# Sequence variants of a minibinder against a Leptospira lipoprotein

Target, a lipoprotein from Leptospira: MLGMHHELTHSVDRKFLSPNKNSLSEPDPEWEKLNAPEFQYYGKDNFLQLPNVWHPLPGIMLPYGASLLGEDRAVFGALIMGWPATYNLLVQACQTDPFVAAKVRLTVSRWKQFWPFPNAENTEWKIRMAQSERDCR

Starting minibinder: SANDSYNVRRLKLWVAFLKKRPEIMTVEVAVKVRELVRGIAAEAVAKGEDPEKARALHAEFERLYERFMAANAEEAAEYERRQ

Structure prediction before any mutation:
């Protein structure tokens, strides 16, 4: 589950962000404003210092999401599209953690710009975008 | 710091949130975050994760919480009426 939607989110990030940026580590001020104050990404190797639990830090849903800016975005994409049990963990977090809620909203907002859907109300993407907007208020 | 235990790092981030970005917090969320912070501090103490620092961070969060609730008294009164 996480693998395919995680990588698809990377592809959407590349289309949305400036074409001259490395999407994984390039600055994204709009996303960075949604992190808890004083939070810094750990880098590729240092996120393993976090326990392997869901929602380990404010605004972070998985330890791997603490590694790099682009991985953080990709984790959110994968969770919005996740199996029901995984999706419910996102919802529990976003109802307590406003950084998580804001990141869900920004993820969906960017997806709407990438996926102009004239006839796709019943697609899984549109259903999940609308669901996550309702659940993470 | 890099040497802080996991639960101390969580406490520091929640304290920093309420200290530096209170404008993005609602009263309803603050009440939920307060309970979360209480649990993190209790876990840190129970596990011996620098319990004196954890207690100090929890106390700082509580001072910030009281200041936040006072600064948002009208919203807080509305929240109380809904309970």
């Amino acid at each position: 589950m996480l693998g395919m939607h995680h990588e698809l989110t990377h592809s959407v990030d590349r289309k949305f962000l400036s074409p001259n940026k490395n999407s994984l580590s390039e600055p994204d001020p709009e996303w960075e404003k949604l992190n808890a104050p004083e939070f810094q990404y750990y880098g590729k190797d240092n996120f393993l210092q976090l326990p392997n639990v869901w929602h380990p830090l404010p605004g972070i849903m998985l330890p791997y999401g603490a590694s790099l800016l682009g991985e953080d975005r990709a984790v959110f994409g994968a969770l919005i599209m996740g199996w029901p049990a995984t999706y419910n963990l996102l919802v529990q977090a976003c109802q307590t953690d406003p950084f998580v809620a804001a990141k869900v909203r920004l993820t969906v907002s960017r997806w709407k710009q990438f996926w102009p859907f004239p006839n796709a109300e019943n697609t899984e993407w549109k259903i999940r975008m609308a669901q996550s907007e309702r659940d993470c208020r | 710091s890099a040497n802080d235990s996991y639960n101390v790092r969580r406490l520091k981030l929640w304290v920093a949130f309420l200290k530096k970005r209170p404008e993005i917090m609602t009263v309803e969320v603050a009440v939920k975050v307060r309970e979360l912070v209480r649990g993190i501090a209790a876990e840190a103490v129970a596990k011996g994760e620098d319990p004196e620092k954890a207690r100090a961070l929890h106390a700082e969060f509580e001072r910030l919480y009281e200041r936040f609730m006072a600064a948002n008294a009208e919203e807080a009164a509305e929240y109380e009426r809904r309970q």

All structures and effects on binding described here are computational predictions, not laboratory measurements.

1. The binder mutations Y6M+F17M are expected to weaken binding greatly relative to the starting sequence, which remains the parent. In the parent's first helix, Y6 lies against target L50, P51 and P56 and hydrogen-bonds to the P56 backbone, while binder F17 meets target P98 and F99. The design removes both aromatic rings and cannot be placed reliably on the target, and neither mutation can be singled out.

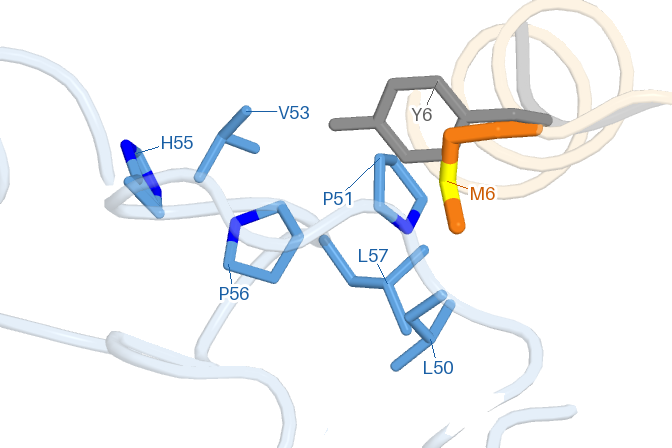
Y6M near target L50, P51 and P56, with the old side chain in gray, the new one in orange and target residues in blue. In every panel, a dashed line is a polar contact in that particular model; a bond that most other predictions lack is treated as absent in the text.

2. Checked in silico, W14R+R21V looks like a major downgrade and is dropped. Binder W14, in helix 1, rests against target P58 and D97, and R21, in the following loop, contacts target P37 and hydrogen-bonds to the backbone of target K33. The design has no dependable binding geometry. Loss of the broad indole surface, loss of the hydrogen-bonding side chain at position 21, or both could be responsible.

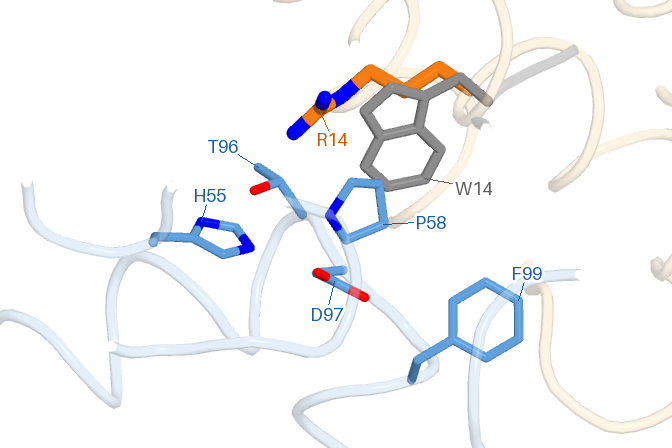
W14R with target H55, P58, T96, D97 and F99.

3. Per the model, L36A probably does little to affinity, and the parent sequence is kept. L36, in binder helix 2, only grazes target T96, and alanine makes no lasting contact. The leucine therefore appears to contribute little to this interface.

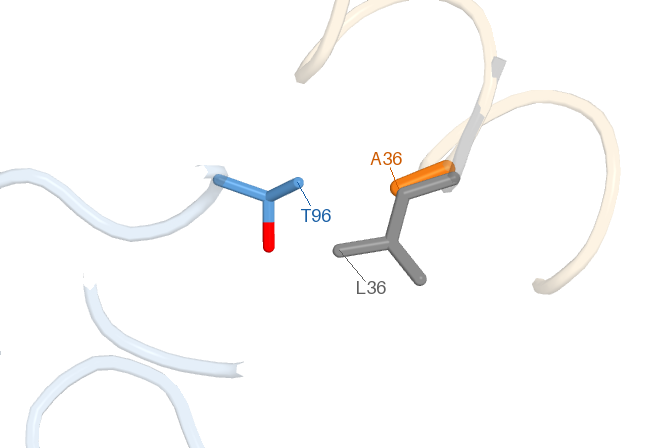
L36A beside target T96.

4. With L36T+H58L, the binder is predicted to grip the target more tightly than the parent sequence does, and both mutations are carried forward. Threonine gives up the marginal contact with target T96, which binder K32 now meets. Position 58, in binder helix 3, has no persistent target contact as either histidine or leucine. An indirect effect on how the helices sit together is possible, but the contacts do not establish which mutation matters.

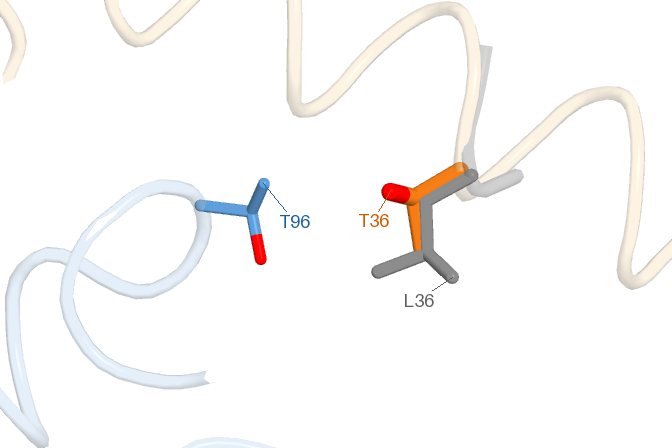
L36T beside target T96.

5. W14G is expected to weaken binding severely and is not retained. Glycine removes the whole side chain that lay against target P58 and D97, and no reliable complex emerges. As a single mutation, it points to W14 as an anchor, although the tendency of glycine to destabilize helices may add to the loss.

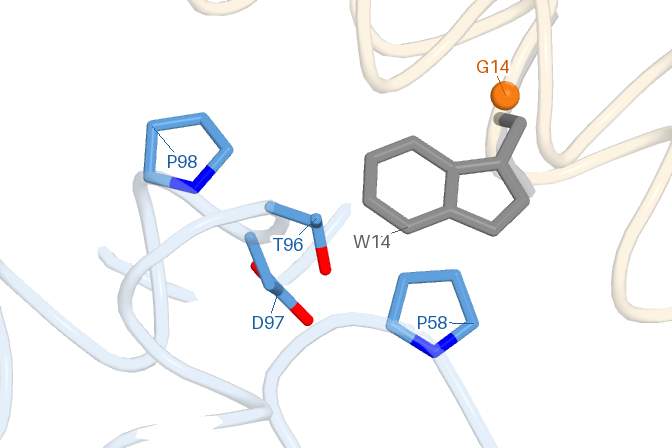
W14G overlaid on the parent's pose, with target P58, T96, D97 and P98.

6. In silico, Y6R+A16Y is a substantial downgrade, so the parent sequence stands. Arginine brings a charge to where the tyrosine met nonpolar target L50, P51 and P56. In the same binder helix, a bulky ring replaces the small A16 next to target P37. Either could be a poor fit, but the design's placement is too uncertain to tell.

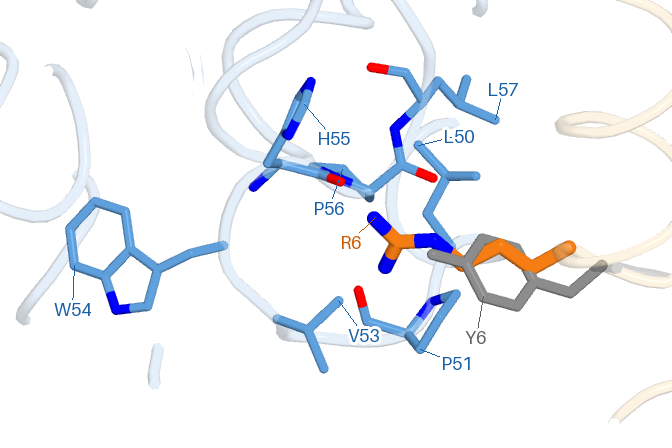
Y6R overlaid on the parent's pose, near target L50, P51 and P56.

7. According to the model, K20A+K32R probably lowers affinity sharply, and it is set aside. Binder K20, in helix 1, lies along target P37 and forms a salt bridge with target E38, which alanine cannot do. K32R preserves the charge of a side chain that contacts target T96. K20A is the more drastic change chemically, but the design yields no trustworthy complex and does not separate the two.

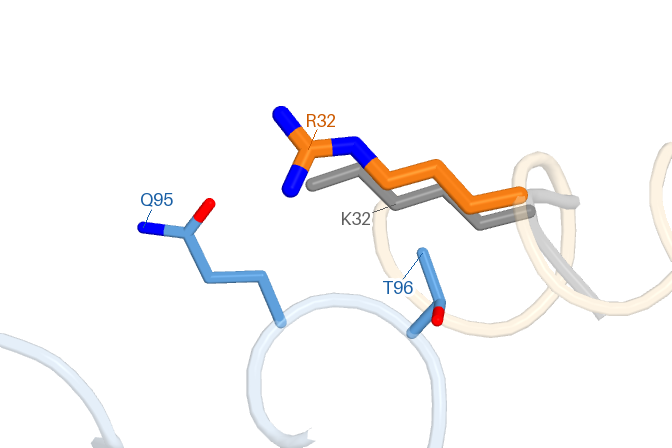
K32R with target Q95 and T96.

8. Once W14A+V33I is made, the modelled binder holds the target far more loosely than the parent sequence, which is kept. Alanine removes the ring that met target P58 and D97, and isoleucine enlarges a helix 2 residue that just brushes target T96. No bound arrangement is well defined. Since alanine favors helices, the result fits a need for the tryptophan itself, although V33I may contribute.

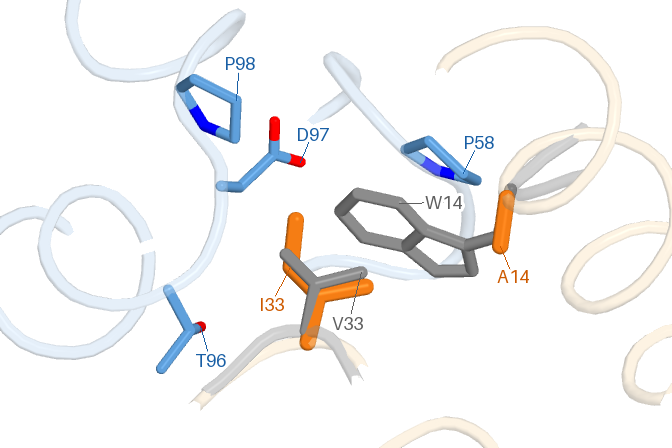
W14A+V33I overlaid on the parent's pose, with target P58, T96, D97 and P98.

9. The expectation for K20N is much weaker binding, and it is discarded. Asparagine is neutral and shorter than lysine, so it cannot form the salt bridge to target E38 and offers less aliphatic surface to target P37. The design cannot be positioned with confidence. This single mutation suggests that binder position 20 needs length, positive charge or both.

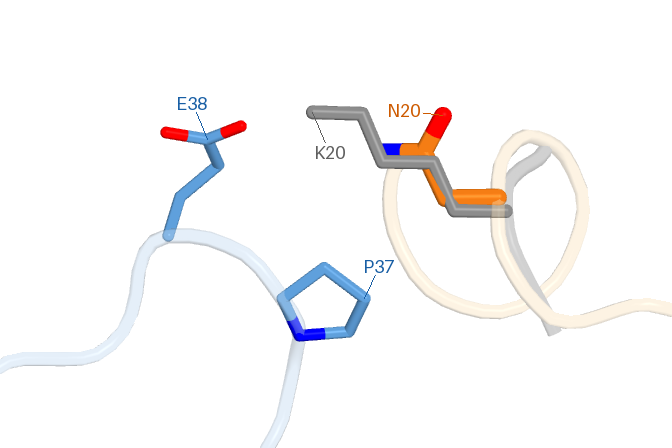
K20N overlaid on the parent's pose, with target P37 and E38.

10. Evaluated computationally, Y6R+A16R looks like a large step down and is not kept. Long, charged side chains replace the tyrosine at target L50, P51 and P56 and the alanine at target P37, leaving the binding mode unresolved. Y6R is shared with design 6, but both designs also enlarge binder position 16, so crowding there is an equally valid explanation.

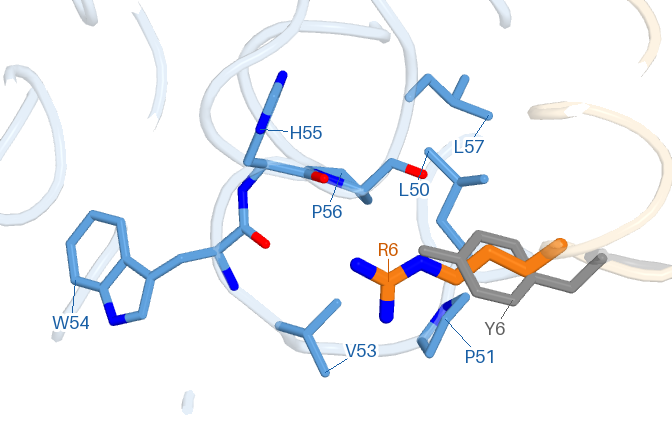
Y6R overlaid on the parent's pose, with target residues including L50, P51, P56 and L57.

11. Per the model, Y6V probably boosts affinity greatly, and it enters the parent sequence. Valine contacts target Q49 and L50 and gives up the tyrosine's hydrogen bond to the target P56 backbone. Binder R10 now bonds to that backbone and lies against target P51 and P56. The design loses the hydrogen bond from binder R9 to target Y42, as well as the contacts of binder L13 with target A36 and binder W14 with target D97. A compact hydrophobic residue plausibly suits target L50 while leaving room for R10, one helical turn along the binder, to reach the target loop.

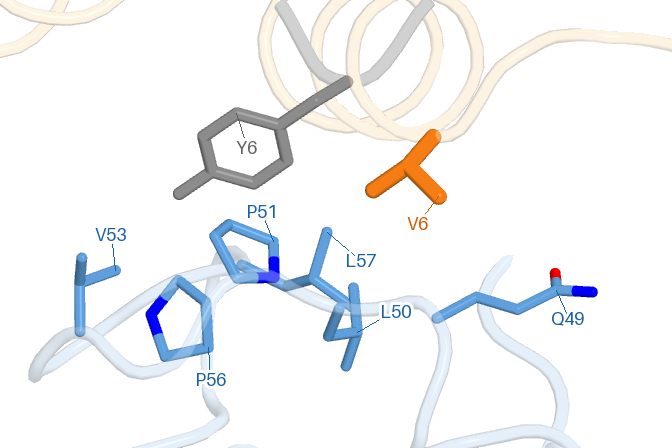
Y6V with target Q49, L50, P51, V53, P56 and L57.

12. With V29R, the binder is predicted to hold the target more tightly than the parent sequence does, and the mutation is adopted. In the parent, this helix 2 valine contacts target T96. Arginine keeps that contact, adds target P98 and hydrogen-bonds to the backbone of target C94. Its long stem and polar tip appear to outweigh two losses elsewhere: the hydrogen bond from binder W14 to the target P56 backbone, and the contact of binder F17 with target P58.

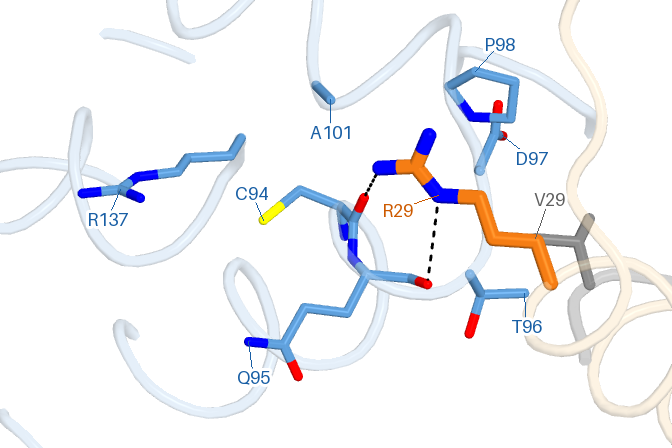
V29R among target residues including C94, T96 and P98.

13. R21Q is expected to weaken binding markedly and is not carried forward. The binder's loop arginine rests against target P37, whereas glutamine finds no stable partner. Binder F17 regains target P58, but target E38 loses both its salt bridge with binder K20 and its contact with binder A16, and binder I24 leaves target F99. R21 may thus help to seat this whole stretch of the binder.

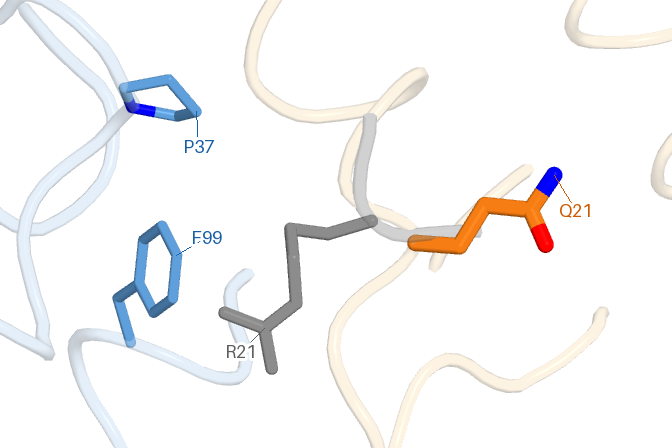
R21Q with target P37 and F99.

14. Checked in silico, L13V looks like a downgrade, and leucine is retained. From helix 1, L13 reaches target E38, F39, L57 and P58, and the shorter valine keeps all but E38. Binder R9, R10 and W14 gain interactions, while binder V6 loses target P51 and binder R29 loses its hydrogen bond to target C94. The β-branched valine may fill this largely hydrophobic site less well and shift the helix.

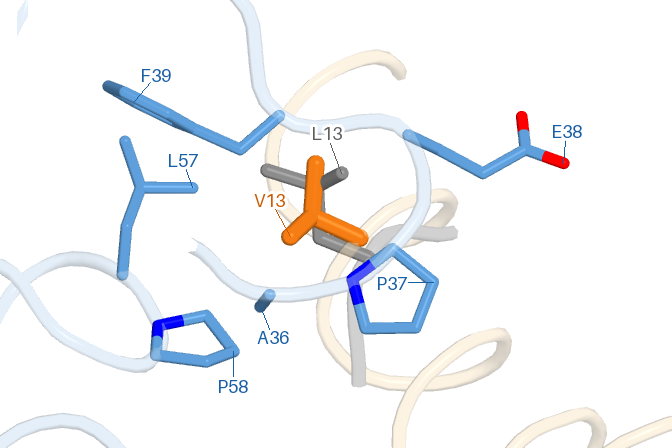
L13V with target A36, P37, E38, F39, L57 and P58.

15. The model indicates that I24T probably lowers affinity a great deal, so the parent sequence is unchanged. I24, in the binder loop, lies against target P98 and F99. Threonine keeps only P98, and binder R21 now touches target F99. A smaller, more polar side chain seems poorly suited to covering these two nonpolar rings.

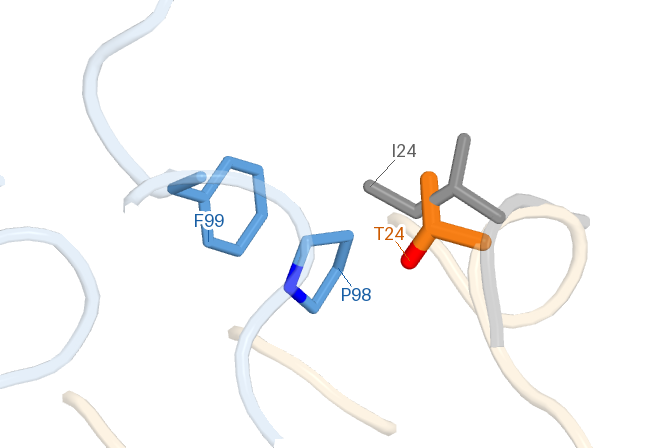
I24T with target P98 and F99.

16. Once R29Q is made, the computed grip on the target is far looser than that of the parent sequence, and arginine stays. Glutamine still contacts target T96 but loses target P98 and the hydrogen bond to the target C94 backbone. Glutamine can also donate hydrogen bonds, so the advantage of arginine likely lies in its reach, perhaps helped by its charge. This agrees with the earlier preference for arginine over valine.

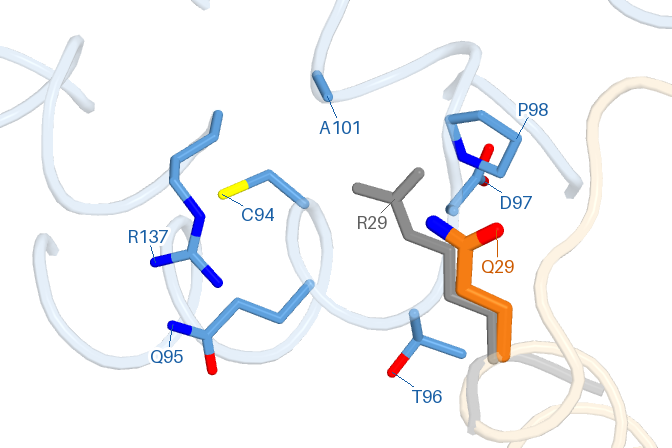
R29Q among target residues including C94, T96 and P98.

17. I24W+K32L is expected to weaken binding greatly, and neither mutation is kept. Tryptophan retains target F99 but trades target P98 for L34. Leucine only skims target Q95 and T96, where binder K32 had a firm contact with T96. The indole may be too large for the isoleucine's site, but its effect cannot be separated from the loss of the lysine.

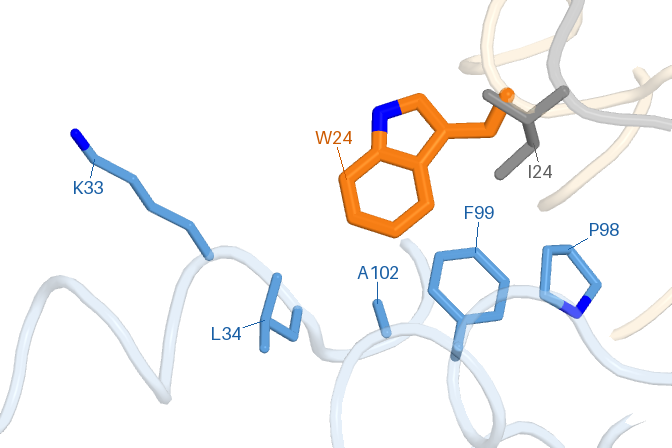
I24W with target K33, L34, P98, F99 and A102.

18. In silico, F17M+T36L looks like an upgrade, and both mutations are kept. Methionine contacts target P98 and F99, as phenylalanine did, and the restored L36 lightly touches target H55 and T96, where threonine had no lasting contact. Binder L13 gains target A36, binder A16 shifts from target E38 to P37, and binder R21 hydrogen-bonds to the target K33 backbone. The flexible methionine may let helix 1 settle more closely, although neither mutation is tested alone. F17M also occurs in design 1, so its presence is compatible with very different outcomes depending on the rest of the sequence.

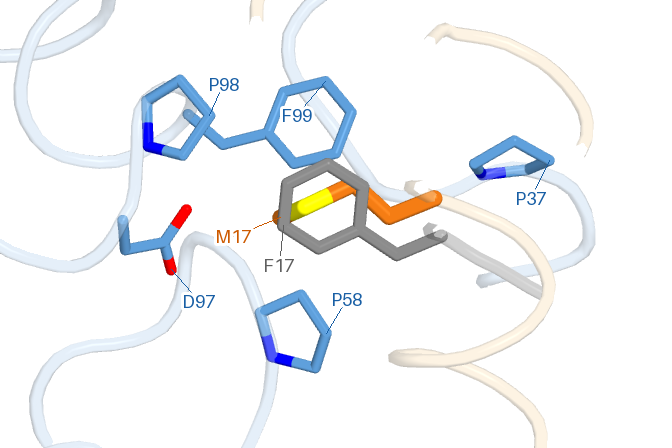
F17M with target P37, P58, D97, P98 and F99.

Design 18 is the best of the series: SANDSVNVRRLKLWVAMLKKRPEIMTVERAVKVRELVRGIAAEAVAKGEDPEKARALLAEFERLYERFMAANAEEAAEYERRQ

It differs from the starting sequence by Y6V+F17M+V29R+H58L. It is predicted to bind far better, and its interface is modelled with confidence.

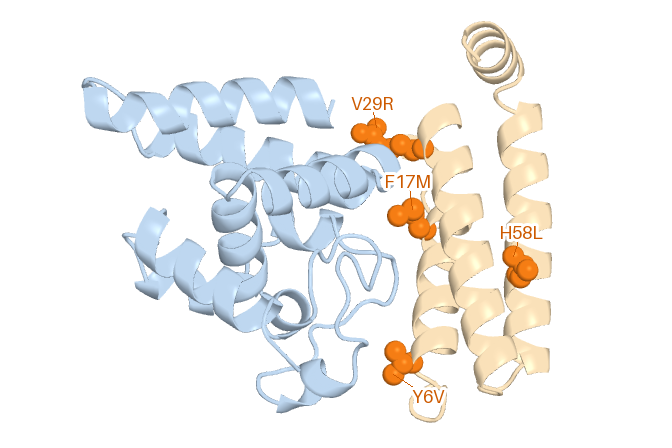
The final complex, with the target in pale blue, the binder in pale orange and side chains that differ from the start as orange spheres.

Against this target, the predictions favor a binder that lays hydrophobic side chains along a proline-rich surface. In binder helix 1, this means a compact valine at position 6 for target L50 and P51, leucine at 13 for target F39, L57 and P58, and tryptophan at 14 for target H55, P58 and D97. Target P98 and F99 are covered by methionine or phenylalanine at binder position 17 and isoleucine at 24.

Around these contacts, the predictions favor long, positively charged side chains. Binder K20 pairs with target E38, while binder R10, R21 and R29 hydrogen-bond to the target backbone at P56, at K33, and at C94 and R137, respectively.

The predictions disfavor stripping the side chain from binder W14, shortening L13, making I24 smaller and polar, or replacing K20, R21 or R29 with a shorter neutral amide. Arginine at binder position 6, bulky residues at 16 or 24, and replacements for K32 are also suspect, but that evidence comes only from paired mutations.